The target was a DUF4325 domain-containing protein from Pseudomonadota: MAVQKVLNIAKDFSRYPAGRVVTDGPYSGQGFREEFLVPAMEAGEKFTIDLDGTRGYGSSFLEEAFGGLVREGYSSEKILSLLTFQTNDESLIIEIREYIKDA

The starting binder was an antibody Fv: VH: QVQLVQSGAEVKKPGSSVKVSCKASGGSFSTQVISWVRQAPGQGLEWMGGIHPLFMLTNYAQKFQGRVTITADESTSTAYMELSSLRSEDTAVYYCARRGYTDVDDDGGSRSRSFIWGQGTTVTVSS VL: QSALTQPASVSASPGQSITISCTGTSSEFFKSNYVSWYQQHPGKAPKLLIFDVNKRSSGVSHRFSGSKSGNTASLTISGLQAEDEADYYCSSRGRSHKEVFGTGTKVTVL

In silico complex, binder last:
Amino acid sequence: MAVQKVLNIAKDFSRYPAGRVVTDGPYSGQGFREEFLVPAMEAGEKFTIDLDGTRGYGSSFLEEAFGGLVREGYSSEKILSLLTFQTNDESLIIEIREYIKDA
Amino acid sequence: QVQLVQSGAEVKKPGSSVKVSCKASGGSFSTQVISWVRQAPGQGLEWMGGIHPLFMLTNYAQKFQGRVTITADESTSTAYMELSSLRSEDTAVYYCARRGYTDVDDDGGSRSRSFIWGQGTTVTVSS
Amino acid sequence: QSALTQPASVSASPGQSITISCTGTSSEFFKSNYVSWYQQHPGKAPKLLIFDVNKRSSGVSHRFSGSKSGNTASLTISGLQAEDEADYYCSSRGRSHKEVFGTGTKVTVL
């Protein structure tokens, strides 16, 4: 059975993601991008990112994680074709998509 | 507690291959990058490559590109490194190491990073 | 891939401070701030001391500290003790999870 892979930030990365760059802490947006999102883009497989279960997200974290993919050289169209989001807070999806589009 | 246990020492002839296993216990195997590092006698540490098991994404040092194959089996929580076309200079201790941003704590999330090394596997290539 | 350059050896008396340098020739590895330091006693696997430039691993003495400036990372050991006598390696990792180790430094406690 082909199952789309799910990356749960709270379980697989941190329940308290925070900070923009790796010198801000061990669970920064740069850290998440480089350990999970870049490998996902290089694999070229569709993935669902589950945003629930954390204690929240700062804008610097989200912008560095997802807007930072565009700065790494991945097109917004390619990023959005591979990543889908699952959350009880759909405003996060809107915010993340805007970071990807505006980066 | 996370632990990495490697397969036993090997003696090989030049031109053959060796496959070293690295079994992880504890923690989430699929979200932890497994790296392979070797150390020839009296020499420093040399990164060979690694695998991200969730994506099955591998990267190899250019020196070993074409001779090394790193794989992972999530069902057994085991990573493997195979080095082919062995030469005498491949005599070394081979380590697997886990580098991750997730913790195996029972509090439901990552708390700290864990950089755990296996015990090492001595591979001797005799001429 | 080039190794990161470290001094071959450093020695000092107990209680003194030492600093071990780690210099890269490729800015790609040092742009990501993924710098780690490992301690290795004879016959043992390496042990993580410092990750992400300056974060101490759990259980590591506050006598160990790390820093980075440009293409050079540094490990400082203050209050040198006999058990600090070991080999020390830096490592740096780029965006593609490729990693390079330093050439290693033997620390001798006089």

The site combined a helical stretch (E34, E35, F36, P39, A40) with neighboring strands (K5, F47) and loops (P26, Y27). Antibody residues are labelled VH or VL and numbered sequentially along each chain; unlabelled residues are the target's. All structures and binding outcomes here were computed, not measured. Each design was compared with the parent sequence, the best found up to that point.

## Design 1: VH Y101W, VL Y34E

VH Y101 in CDR-H3 rested against F13 and E35, while VL Y34 in CDR-L1 touched V22 and hydrogen-bonded to E34. The double mutant was predicted to bind worse than the parent sequence. No reliable pose emerged. Tryptophan's bulk, or a new carboxylate near E34, may have been responsible.

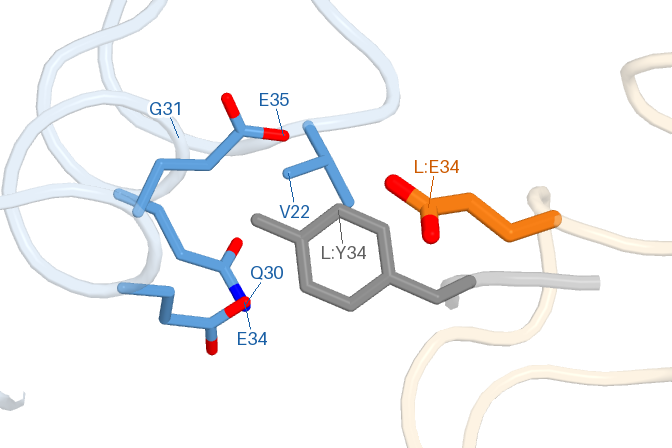
VL Y34E near V22, E34 and E35, with the old side chain gray, the new one orange and target residues blue. Dashes in these pictures mark polar contacts in a single prediction; a bond that most other predictions lack is treated as absent in the text.

## Design 2: VH L54V, VL R93Y

VH L54 in CDR-H2 made a backbone hydrogen bond to K5, and VL R93 in CDR-L3 formed a salt bridge with E35. Modelled binding was inferior. The antibody could not be placed confidently, but losing the positive charge beside E35 was a plausible cost.

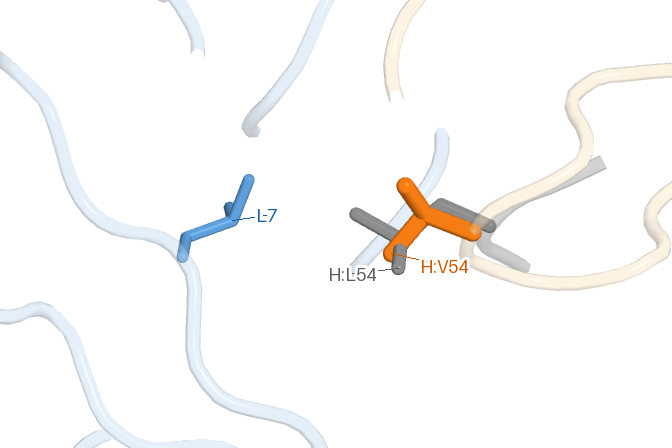
VH L54V beside L7.

## Design 3: VH F55Q, VH D107Q

VH F55 in CDR-H2 lay against F36, P39, A40 and F47; VH D107 in CDR-H3 only grazed R15. These mutations were a large predicted setback. The pose was uncertain, though a polar amide probably suited that greasy patch poorly.

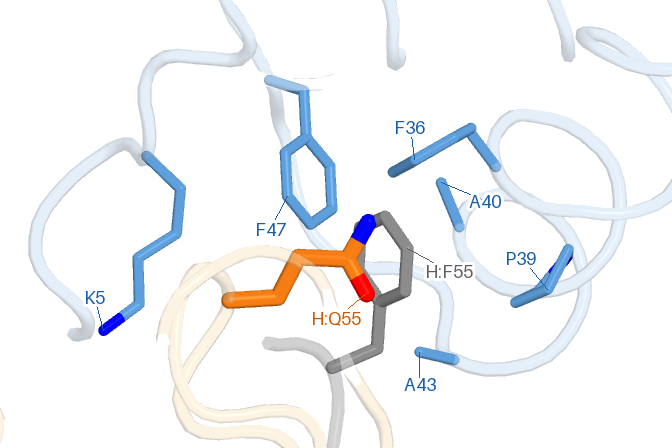
VH F55Q near F36, P39, A40 and F47.

## Design 4: VH H52F, VL K55Q

VH H52 in CDR-H2 touched F36 and P39 and hydrogen-bonded to the E35 backbone. VL K55 in CDR-L2 brushed T23. Predicted binding was much higher, and this became the parent sequence.

VH F52 kept both hydrophobic contacts without the hydrogen bond, VL Q55 met G25, and VH T31 gained a hydrogen bond to D12. A nonpolar ring may have matched F36 and P39 better, although neither mutation was tested alone.

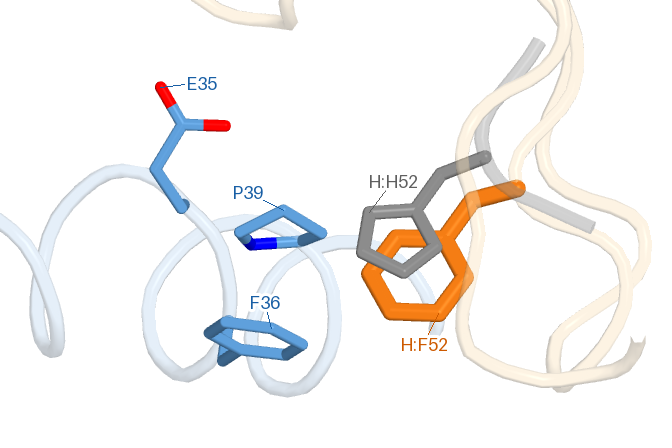
VH H52F beside E35, F36 and P39.

## Design 5: VH M56D

VH M56 in CDR-H2 had no persistent target contact. With aspartate there, the modelled interaction was stronger, and the mutation was carried forward. VH D56 made no persistent contact either, leaving the gain unexplained.

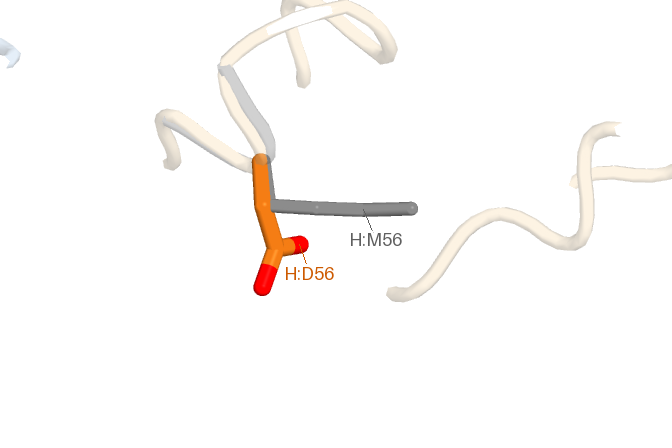
VH M56D, with no target residue close enough to draw.

## Design 6: VH F55I, VH S112T

VH F55 now touched K5, A40, A43 and F47, and VH S112 in CDR-H3 made a backbone hydrogen bond to Y27. Predicted affinity decreased sharply.

The pose shifted: VH I55 reached only P39 and A40, VH T112 scarcely met Y27, and hydrogen bonds to D12 disappeared. VH D56 paired with K5 but also approached the like-charged E45. Isoleucine may have filled the ring's space poorly.

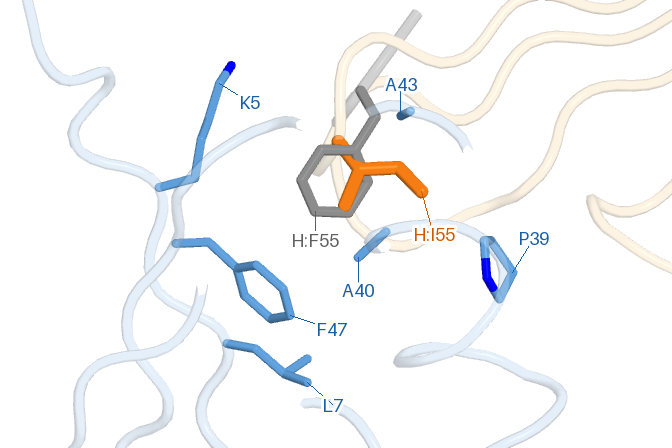
VH F55I near K5, P39, A40, A43 and F47.

## Design 7: VH L54E, VL N33M

Besides its backbone bond, VH L54 leaned on K5 and L7; VL N33 in CDR-L1 touched V22. This design was computed to bind far worse. It yielded no dependable pose, but placing a charge against the hydrophobic L7 could have been costly.

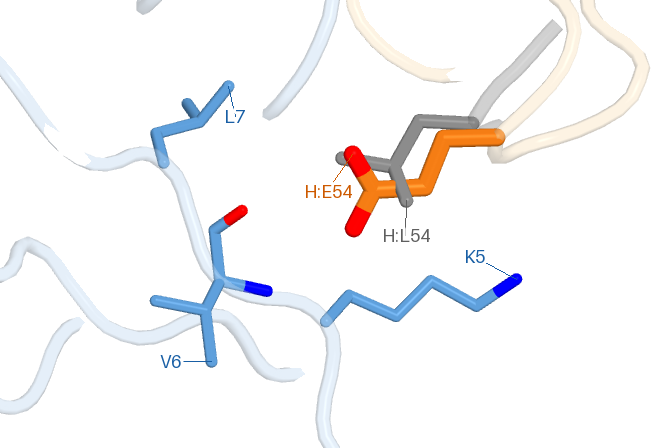
VH L54E, overlaid on the earlier design's pose, beside K5, V6 and L7.

## Design 8: VH Y101F, VH R113G

VH Y101 contacted F13, Y27 and F36 and hydrogen-bonded to E35, with which VH R113 in CDR-H3 formed a salt bridge. Predicted binding was about the same, so the parent sequence stayed.

VH F101 retained only F13, and VH G113 had no steady contact. The two lost bonds to E35 were apparently dispensable, perhaps because VL R93 remained.

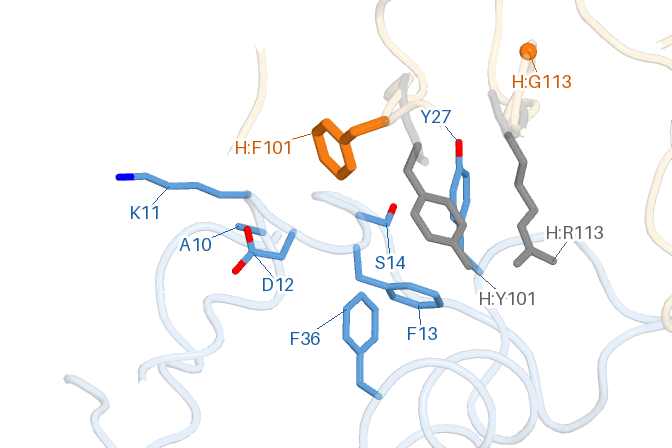
VH Y101F and VH R113G near D12, F13, Y27 and F36.

## Design 9: VH S110L, VL H97L

Neither VH S110 in CDR-H3 nor VL H97 in CDR-L3 consistently touched the target. The pair was a predicted improvement and joined the parent sequence.

Neither leucine made lasting contact, but their neighbors gained backbone hydrogen bonds: VH R111 to Y27 and VL S96 to E42. The benefit may have come indirectly, through loop shape.

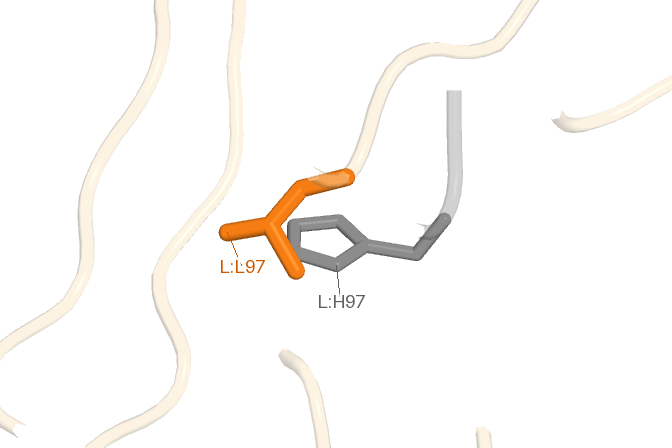
VL H97L, with no target residue within drawing range.

## Design 10: VH D107E, VL R93G

VH D107 still skimmed R15, and VL R93 still paired with E35. Computed binding was much lower. Neither replacement held a contact, and VL N33 lost V22. The missing salt bridge was the likelier cause, perhaps compounded by glycine's flexibility.

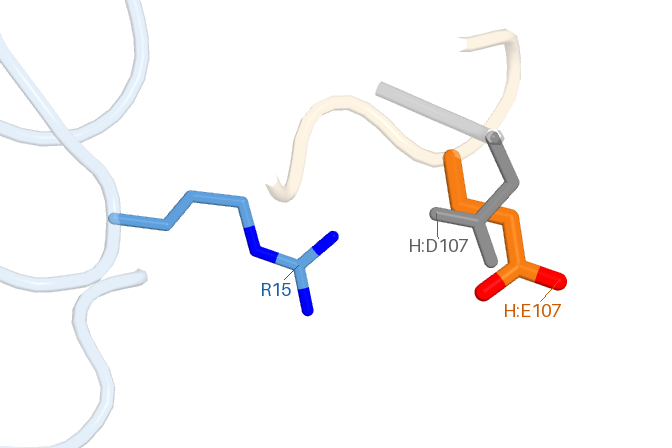
VH D107E near R15.

## Design 11: VL N33F, VL R95W

VL N33 touched V22, while VL R95 in CDR-L3 formed a salt bridge with E72. The modelled interaction was about as strong as before, and the mutations were not kept.

VL F33 still met V22, and VL W95 lay against E72. Added packing may have offset the lost charge pair, or that pair contributed little.

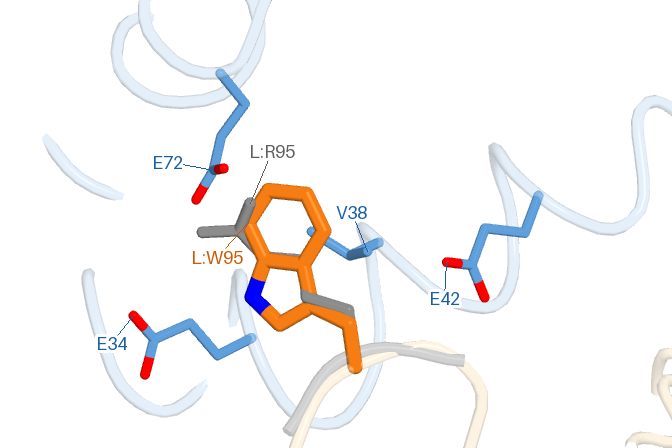
VL R95W near E34, V38, E42 and E72.

## Design 12: VH F55Y

In the current parent sequence, VH F55 sat against P39, A40 and F47. With tyrosine, predicted affinity decreased.

VH Y55 touched F36 and hydrogen-bonded to its backbone, but left F47, while VH L54 lost L7. Accommodating the hydroxyl seemed to cost more in packing than the new bond repaid.

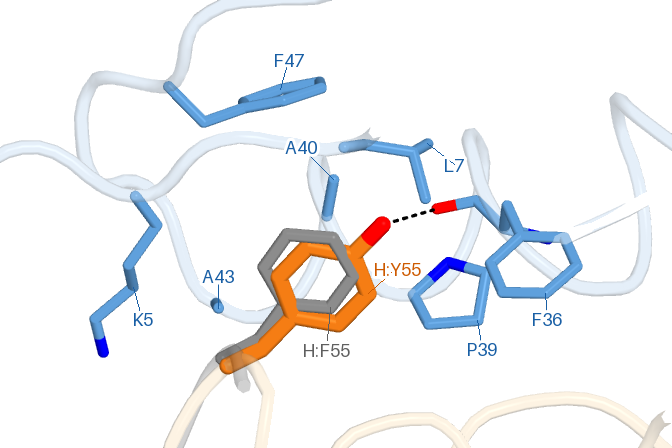
VH F55Y near L7, F36, P39, A40 and F47.

## Design 13: VH R111I, VL Y34S

VH R111 lay along K11, hydrogen-bonding to its backbone, and also bonded to Y27. VL Y34 packed against and hydrogen-bonded to E34. The variant was predicted to be worse.

VH I111 kept the backbone bond to Y27 and touched Y16, but lost K11. VL S34 kept the hydrogen bond without the packing. Either shorter side chain could have accounted for the decline.

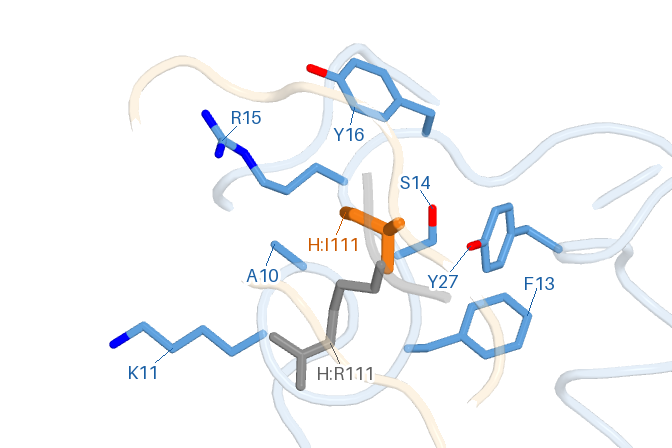
VH R111I near K11, Y16 and Y27.

## Design 14: VH G109S, VL R93K

VH G109 in CDR-H3 lightly touched R15 and Y16, and VL R93 bridged to E35. Modelled binding was inferior to that of the parent sequence.

VH S109 made no steady contact, whereas VL K93 preserved the salt bridge. Charge alone may not have replaced arginine's broad hydrogen-bonding group, or the heavy-chain loop may have needed glycine.

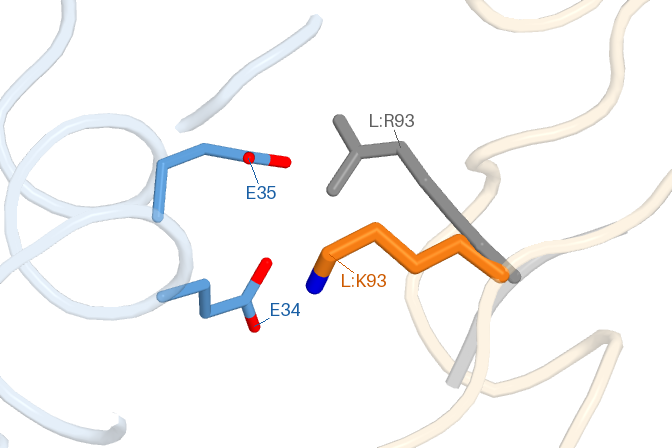
VL R93K beside E34 and E35.

## Design 15: VH F55V

This mutation put a small branched side chain where the VH F55 ring met P39, A40 and F47. It was a major setback for predicted binding.

VH V55 touched the same residues, so their identities did not explain the loss. Valine presumably covered much less of the patch.

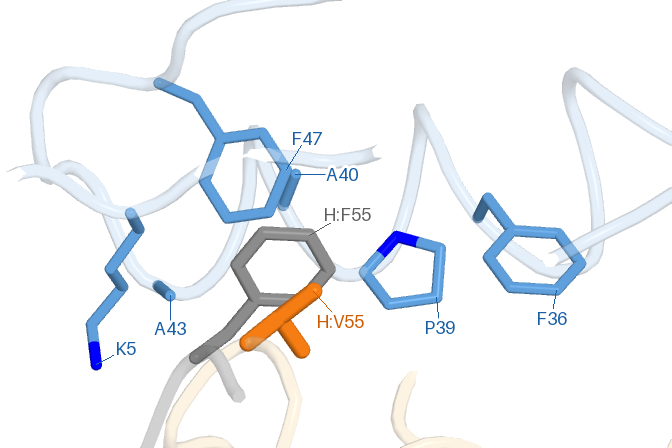
VH F55V near P39, A40 and F47.

## The resulting antibody

Design 9 was the best overall, predicted to bind far better than the start. It carried VH H52F, M56D and S110L, with VL K55Q and H97L.

Its sequence was: VH: QVQLVQSGAEVKKPGSSVKVSCKASGGSFSTQVISWVRQAPGQGLEWMGGIFPLFDLTNYAQKFQGRVTITADESTSTAYMELSSLRSEDTAVYYCARRGYTDVDDDGGLRSRSFIWGQGTTVTVSS VL: QSALTQPASVSASPGQSITISCTGTSSEFFKSNYVSWYQQHPGKAPKLLIFDVNQRSSGVSHRFSGSKSGNTASLTISGLQAEDEADYYCSSRGRSLKEVFGTGTKVTVL

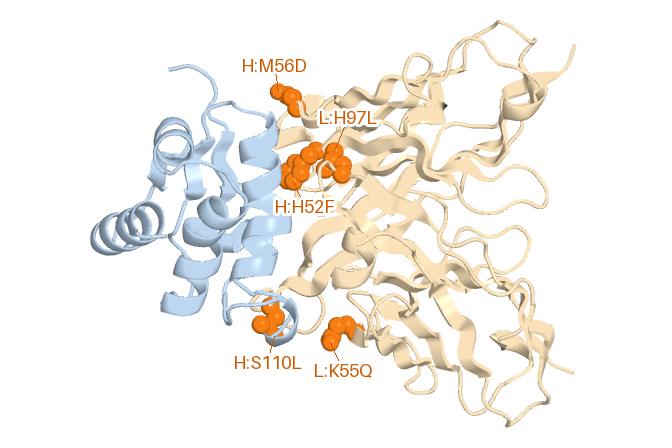
The final complex, with the target pale blue, the binder pale orange and side chains differing from the start as orange spheres.

The predictions favored a hydrophobic CDR-H2: VH F52 against F36 and P39, VH L54 against K5 and L7, and above all VH F55 against P39, A40 and F47. Single mutations at VH 55 disfavored both a smaller side chain and an added hydroxyl. Next door, aspartate was preferred to methionine at VH 56.

Around E35 they favored positive charge, supplied by VH R99, VH R113 and VL R93. Every design replacing VL R93 fared worse, though each carried a second mutation. The same caveat applied to keeping VH R111 at K11 and VL Y34 at E34. VH 101 accepted tyrosine or phenylalanine against F13, and the salt bridges from VH R113 and VL R95 appeared negotiable.

Overall, the predictions favored preserving the nonpolar rings and the arginine at VL 93, and avoiding polar or undersized side chains on the hydrophobic patch, while leaving room for gains at loop positions just outside the contact surface.